The target was a bacterial toxin of the VapC family, from a type II toxin-antitoxin system. The site lay mainly on helical stretches and the adjoining strands and loops, and it mixed charged side chains with small and aromatic ones.

Target sequence: MCWLICCANIPAVAWFDALHEDEELAVSGYVVMELIQGCRNKAEQDRVQRELATYGVVWLSSTDCDQALDVFATYRFSHNAGVLDVLIGQTAVALGVPLHTFNQRHYSFIPGVQTIQPYTKSG

Starting binder, a 73-residue helical miniprotein: QSISEMSQEQSIAALESIIKEAEANGASASDLASAKQSLRYAQEDAAEGDSPENRNYLRRLVRNSLRILRKYQ

Modelled complex:
């Protein structure tokens, strides 16, 4: 089974991977770029890339990018749609897989997206 | 052979074999660079010791490199 991961940091990704070690996992290339962008130095980037080396990286086709543009244009001002949020959400839609995120409201406006919280926080 | 049963040495040998076959079949520089980086990670982790966690990490590197380089089979 292929899972699309959208996580804000590497510890959450590593935790999820440990729970699904026998399954193929995928991460959006846009998420990888966000993770690298958040690194403060080369050592942090190396750690991120080492953790991500076991995942499949997926990208939108040109047809899927056209759909993402339409979604972005439609919801840009009604829902304050973010560029990367739309690209990530549209990747999950195009693959027909759920998007694992703690930020479900960031994607809820995207037609066809299904979000799953990786685990339940207590309290 | 099942990847899920590979030792660390077997995983490294598999990565080396995957890269060698892909090179022979004209793999792109981009695809080779990724698999060669995985081989370096595998060698570094194996040098630190043998553990279930390291064995599983190396096995995942093998699976991902096979997937990336599958089109050169």
């Amino acid at each position: 089974m292929c899972w699309l991961i959208c996580c804000a940091n590497i510890p959450a990704v590593a935790w999820f991977d440990a729970l699904h070690e026998d399954e193929e996992l995928a991460v959006s290339g846009y998420v990888v770029m966000e993770l690298i962008q958040g690194c403060r130095n080369k050592a942090e980037q190396d750690r991120v890339q080492r953790e991500l080396a076991t995942y499949g990286v997926v990208w939108l086709s040109s047809t899927d990018c056209d759909q993402a543009l339409d979604v972005f244009a439609t919801y840009r001002f009604s829902h304050n749609a973010g560029v990367l949020d739309v690209l990530i959400g549209q990747t999950a839609v195009a693959l027909g897989v759920p998007l694992h995120t703690f930020n479900q409201r960031h994607y809820s406006f995207i037609p066809g997206v299904q979000t799953i919280q990786p685990y339940t926080k207590s309290g | 052979q099942s990847i899920s049963e590979m030792s660390q040495e077997q995983s490294i040998a598999a990565l080396e074999s995957i890269i060698k076959e892909a090179e022979a079949n004209g793999a792109s520089a981009s695809d080779l660079a990724s698999a060669k980086q995985s081989l370096r990670y595998a060698q570094e982790d194996a040098a630190e010791g043998d553990s279930p966690e390291n064995r599983n990490y190396l096995r995942r590197l093998v699976r991902n490199s096979l997937r990336i380089l599958r089109k050169y089979q």

All structures and binding outcomes here were predicted, with no affinity measurements behind them. Each round altered the template, meaning the best design up to that point, and was judged against it.

## Round 1: Y41Q

Binder Tyr41, on helix 2, lay against the target's Gln49, Arg50 and Ala53. With Y41Q, predicted affinity was much lower, and the template was kept. The variant could not be placed reliably on the target. Glutamine probably could not replace the broad ring that covered these residues.

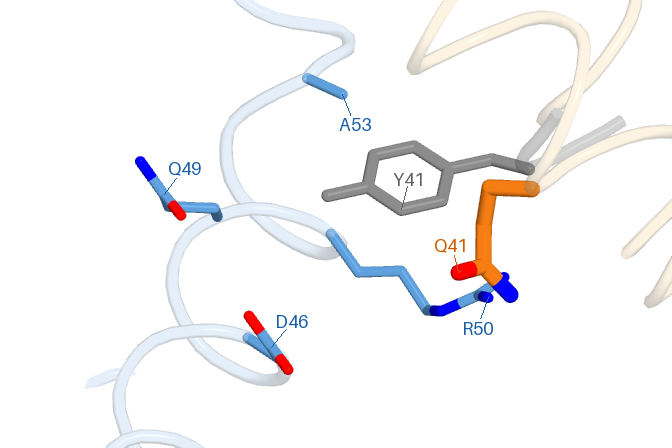
Y41Q laid onto the earlier pose, with the old side chain in gray, the new one in orange and target Asp46, Gln49, Arg50 and Ala53 in blue. Only one of the repeated predictions is pictured each time, with dashes for its possible hydrogen bonds; the text goes by what most predictions agree on, which may be fewer bonds.

## Round 2: Y57H

Y57H replaced a helix 3 tyrosine that hydrogen-bonded to the backbone of target Arg50 and rested on target Thr54. The variant was far less likely to bind, by the model, and its position was uncertain. Histidine is shorter and may have been unable to reach the backbone while covering the threonine.

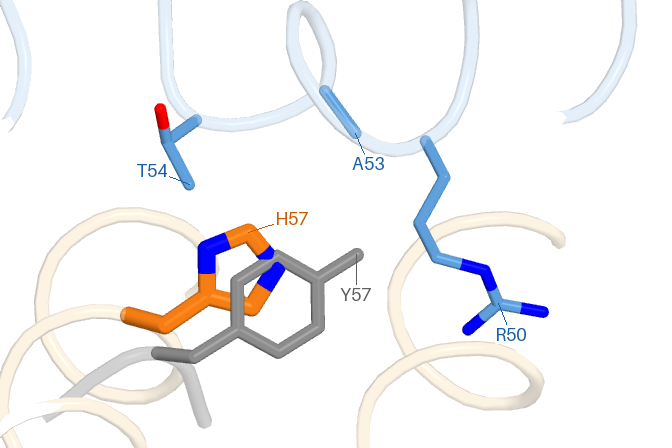
Y57H beside target Arg50, Ala53 and Thr54.

## Round 3: L61Y

One turn further along helix 3, binder Leu61 sat on the target's Ala53 and Thr54. L61Y scored below the template and yielded no dependable complex. This close-fitting spot presumably suited the shape of leucine better than a larger, rigid ring.

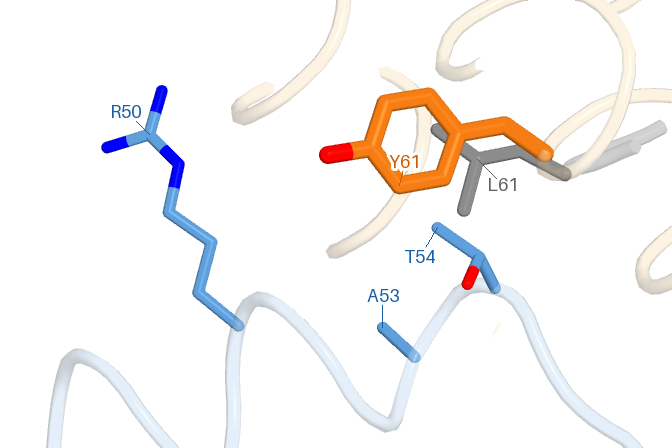
L61Y beside target Arg50, Ala53 and Thr54.

## Round 4: K36R

K36R altered a helix 2 lysine that had no stable contact with the target. Predicted affinity increased, and the variant became the template. The arginine kept the positive charge and also stayed clear of the target, so the contacts did not explain the gain.

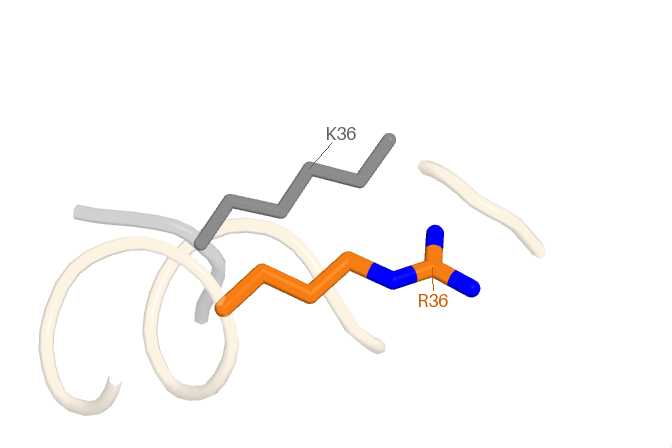
K36R, with no target residue near enough to draw.

## Round 5: E48K

Binder Glu48, also on helix 2, made no lasting contact with the target. The charge reversal E48K was superior by the score and was carried forward. Lys48 formed no steady contact either. A longer-range attraction to the target's acidic residues was possible but unproven.

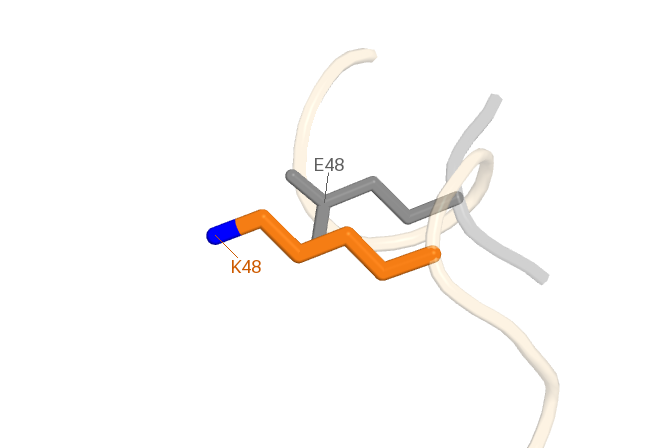
E48K, with no target residue in range.

## Round 6: I3V+D45E+N54K

Of the binder residues changed in I3V+D45E+N54K, only Asp45 on helix 2 had engaged the target, through a salt bridge with Arg50. Ile3 lay in a loop and Asn54 on helix 3. The combination was more likely to bind, by the model, and became the template.

None of the new side chains held a contact, while binder Arg67 gained a salt bridge with target Glu24. The Asp45 bridge was evidently dispensable here, perhaps because binder Glu44 also paired with target Arg50. No single substitution could be credited.

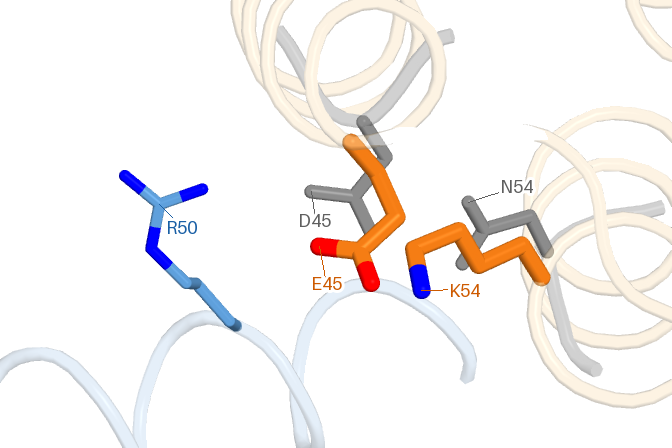
D45E and N54K, with target Arg50.

## Round 7: E44L+R60V+L61P

E44L+R60V+L61P changed binder Glu44, the partner of target Arg50, and Leu61, which lay on target Ala53 and Thr54. It also changed Arg60 on helix 3, which touched the target's Phe16 and Thr54 and formed salt bridges with its Asp17 and Glu51.

Predicted affinity decreased sharply, and no reliable binding mode emerged. Leucine and valine cannot form salt bridges, and proline tends to break a helix, so any of these could have contributed.

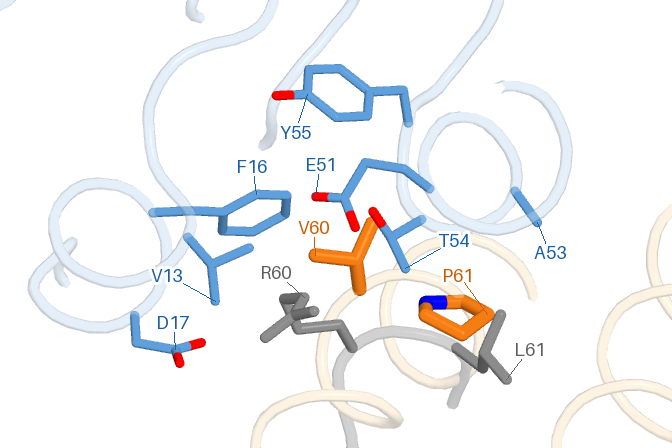
R60V and L61P laid onto the earlier pose, near target Phe16, Asp17, Glu51, Ala53 and Thr54.

## Round 8: Y57L+R60K+L61R

Y57L+R60K+L61R replaced the binder residues surrounding target Thr54, including the partners of the target's Arg50 backbone, Asp17, Glu51 and Ala53. The variant scored far below the template and could not be positioned with confidence. Lysine preserved the charge at 60, but leucine offered no side-chain hydrogen bond at 57, and arginine put a charge on a packing surface at 61. Their separate costs were not resolved.

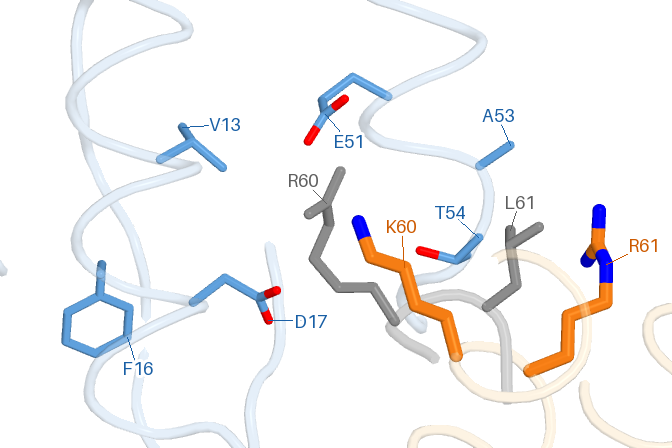
R60K and L61R near target Phe16, Asp17, Glu51, Ala53 and Thr54.

## Round 9: Q10D+A35L

Neither Gln10 on binder helix 1 nor Ala35 on helix 2 had a persistent target contact. With Q10D+A35L, predicted affinity was higher, and both substitutions entered the template. The new residues also stayed off the interface, while binder Arg67 traded its salt bridge with target Glu24 for packing on target Gly56. An effect on the binder's own fold was conceivable, but the contacts gave no clear reason.

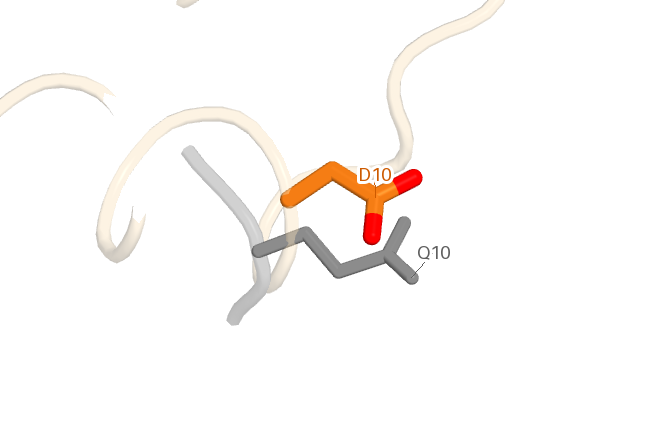
Q10D, with no target residue close enough to show.

## Round 10: R60E

R60E reversed the charge of the binder arginine that paired with target Asp17 and Glu51 and lay against target Phe16 and Thr54. The variant was markedly inferior by the score.

Glu60 retained only the Thr54 contact. Binder Tyr41 gained packing on target Gln49, but binder Ser2, Asn56 and Arg67 lost their contacts with target Glu21, Asp17 and Gly56, respectively. Repulsion from the acidic patch probably loosened the wider interface.

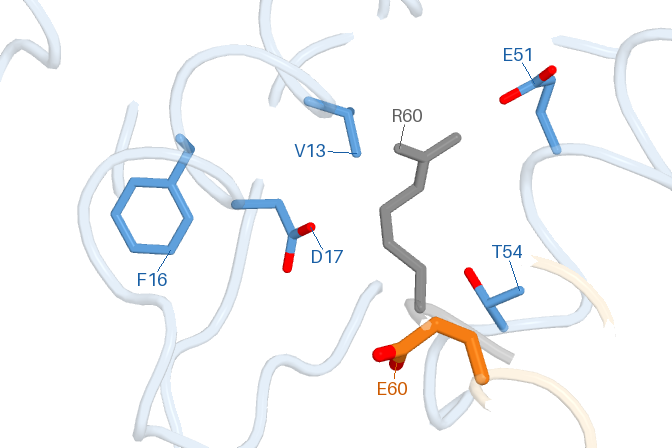
R60E among target Val13, Phe16, Asp17, Glu51 and Thr54.

## Round 11: Y57F+L61F+R70H

Y57F+L61F+R70H altered binder Tyr57, bound to target Arg50 and Thr54, and Leu61, set on target Ala53 and Thr54. It also altered Arg70 on helix 3, which touched target Cys2 and formed a salt bridge with target Glu24.

Predicted affinity fell steeply, leaving no trustworthy placement. The missing hydroxyl at 57, the ring at 61 and the largely neutral histidine at 70 were all plausible causes.

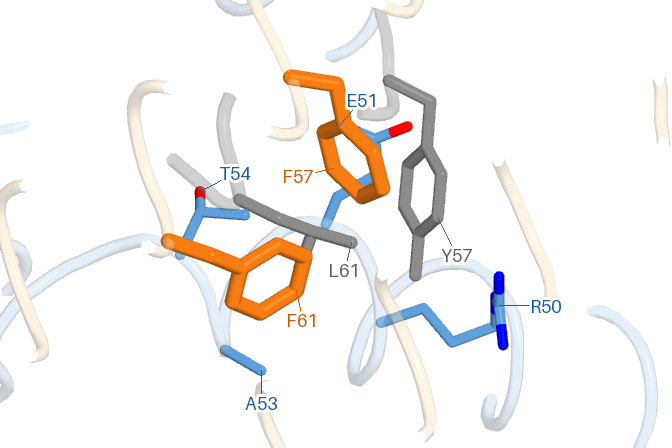
Y57F and L61F near target Arg50, Glu51, Ala53 and Thr54.

## Round 12: N56H+R63A+R70L

N56H+R63A+R70L lay entirely on helix 3. Binder Asn56 had rested on target Asp17, Arg63 had grazed target Glu21 and Glu24, and Arg70 had engaged target Cys2 and Glu24. The variant was much less likely to bind, by the model.

The binder shifted, with His56 only brushing target Glu21, and Ala63 and Leu70 holding no contact. Binder Arg60 gained a hydrogen bond to target Thr54 but left Phe16, Arg67 moved from target Gly56 to a salt bridge with Glu24, and Ser2 released target Glu21. Removing positive charge beside the target's glutamates may have been responsible, although the substitutions were not separated.

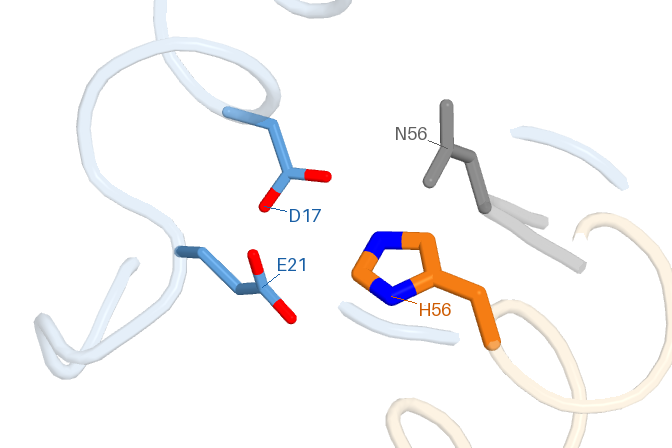
N56H beside target Asp17 and Glu21.

## Round 13: Y57E

Y57E replaced the binder tyrosine that lay on target Arg50 and Thr54 and hydrogen-bonded to the Arg50 backbone. Predicted affinity was far lower, and the model found no convincing arrangement. Glutamate lacked both the ring and the hydroxyl, and it put negative charge near target Glu51. Every variant at this position was consistent with a need for tyrosine's combined reach, packing and hydrogen bonding.

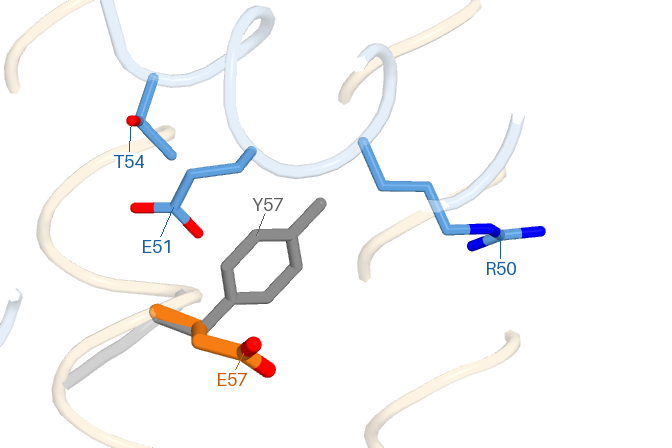
Y57E laid onto the earlier pose, beside target Arg50, Glu51 and Thr54.

## Round 14: R70H

R70H was tested alone, replacing the binder arginine that met target Cys2 and Glu24. It scored far below the template. His70 made no stable contact, and binder Ser2, Asn56 and Arg60 came away from target Glu21, Asp17 and Phe16, respectively. The long, charged arginine appeared to secure this edge of the interface.

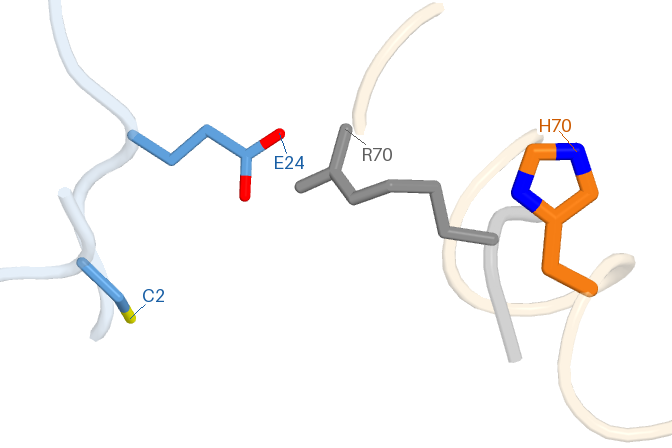
R70H beside target Cys2 and Glu24.

## Round 15: V3A+R63I

In V3A+R63I, the binder's loop residue Val3 had no steady target contact, and Arg63 only skimmed target Glu21 and Glu24. The pair was greatly inferior by the score. Neither new residue engaged the target, and the same contacts of binder Ser2, Asn56 and Arg60 disappeared as in round 14. Arg63 may have supplied useful charge near the glutamates, but a contribution from V3A could not be excluded.

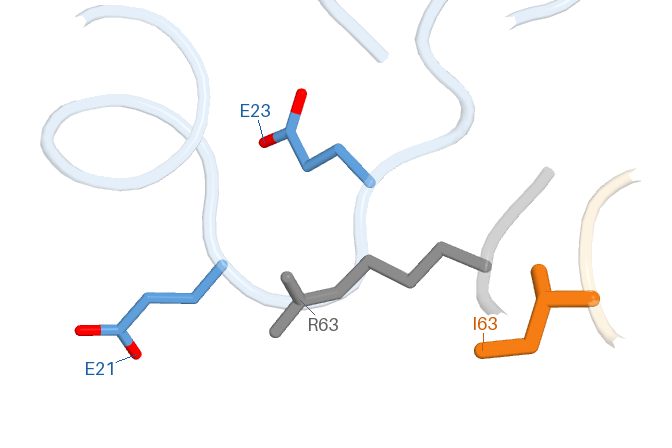
R63I near target Glu21 and Glu23.

## Round 16: S38V

Binder Ser38, on helix 2, made only glancing contact with target Ala53. Predicted affinity decreased substantially with S38V. Valine made the same marginal contact, so the interface offered no explanation. Its branched side chain may have fitted the helix poorly.

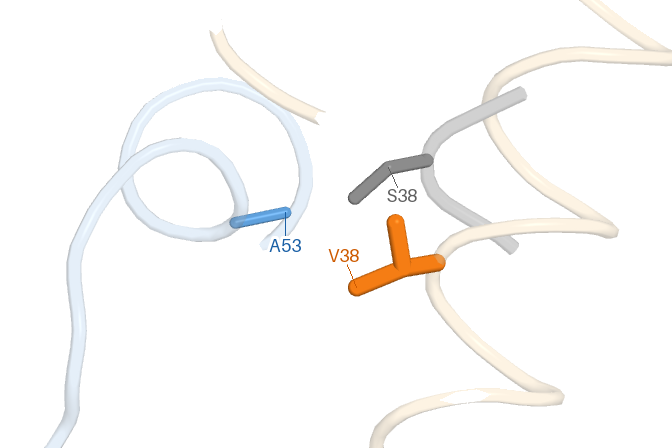
S38V beside target Ala53.

## Round 17: L61M

L61M changed the binder leucine seated on target Ala53 and Thr54. The variant was far less likely to bind, by the model. Met61 covered the same residues, yet binder Ser2 lost its hydrogen bond to target Glu21, and Arg67 left target Gly56. Together with the other variants at 61, this suggested that leucine's shape mattered beyond its hydrophobicity.

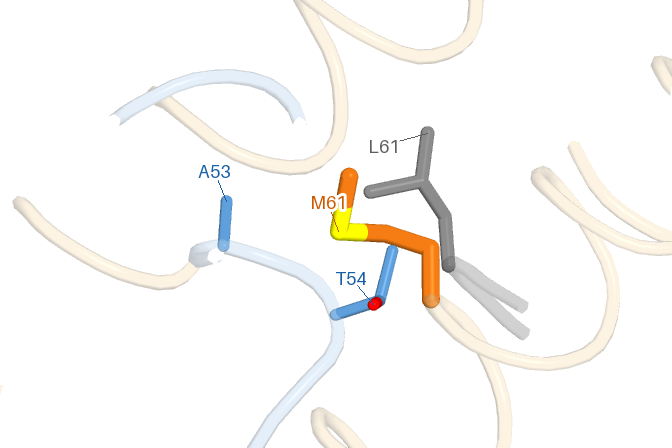
L61M beside target Ala53 and Thr54.

## The resulting design

The best design came from round 9 and carried I3V+Q10D+A35L+K36R+D45E+E48K+N54K. It scored far above the starting binder, and its interface was modelled with confidence.

Final sequence: QSVSEMSQEDSIAALESIIKEAEANGASASDLASLRQSLRYAQEEAAKGDSPEKRNYLRRLVRNSLRILRKYQ

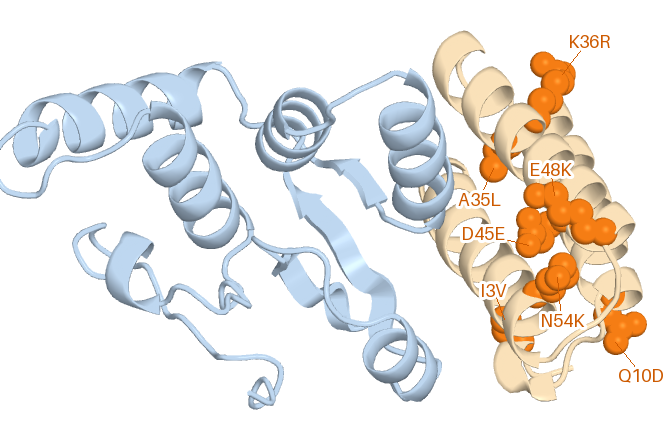
The final complex, with the target in pale blue, the binder in pale orange and the side chains that differ from the start as orange spheres.

The predictions favored keeping a closely fitted core around target Arg50, Ala53 and Thr54, formed by the binder's aromatic Tyr41, hydrogen-bonding Tyr57 and branched Leu61. Binder Glu44 paired with target Arg50, and Asn64 hydrogen-bonded to the backbone of target Ala53, Tyr55 and Gly56, though neither was tested alone.

Beside this core, the predictions favored long, positive side chains facing the target's acids: binder Arg60 for Asp17 and Glu51, Arg70 for Glu24, and possibly Arg63. Binder Ser2, Asn56 and Arg67 added contacts with target Glu21, Asp17, and Glu24 and Gly56, respectively.

The changes to avoid, by the model, were replacing either core tyrosine, reshaping Leu61, removing positive charge at 60 or 70, and placing valine at 38. The predicted gains all came from substitutions whose new side chains made no steady contact with the target.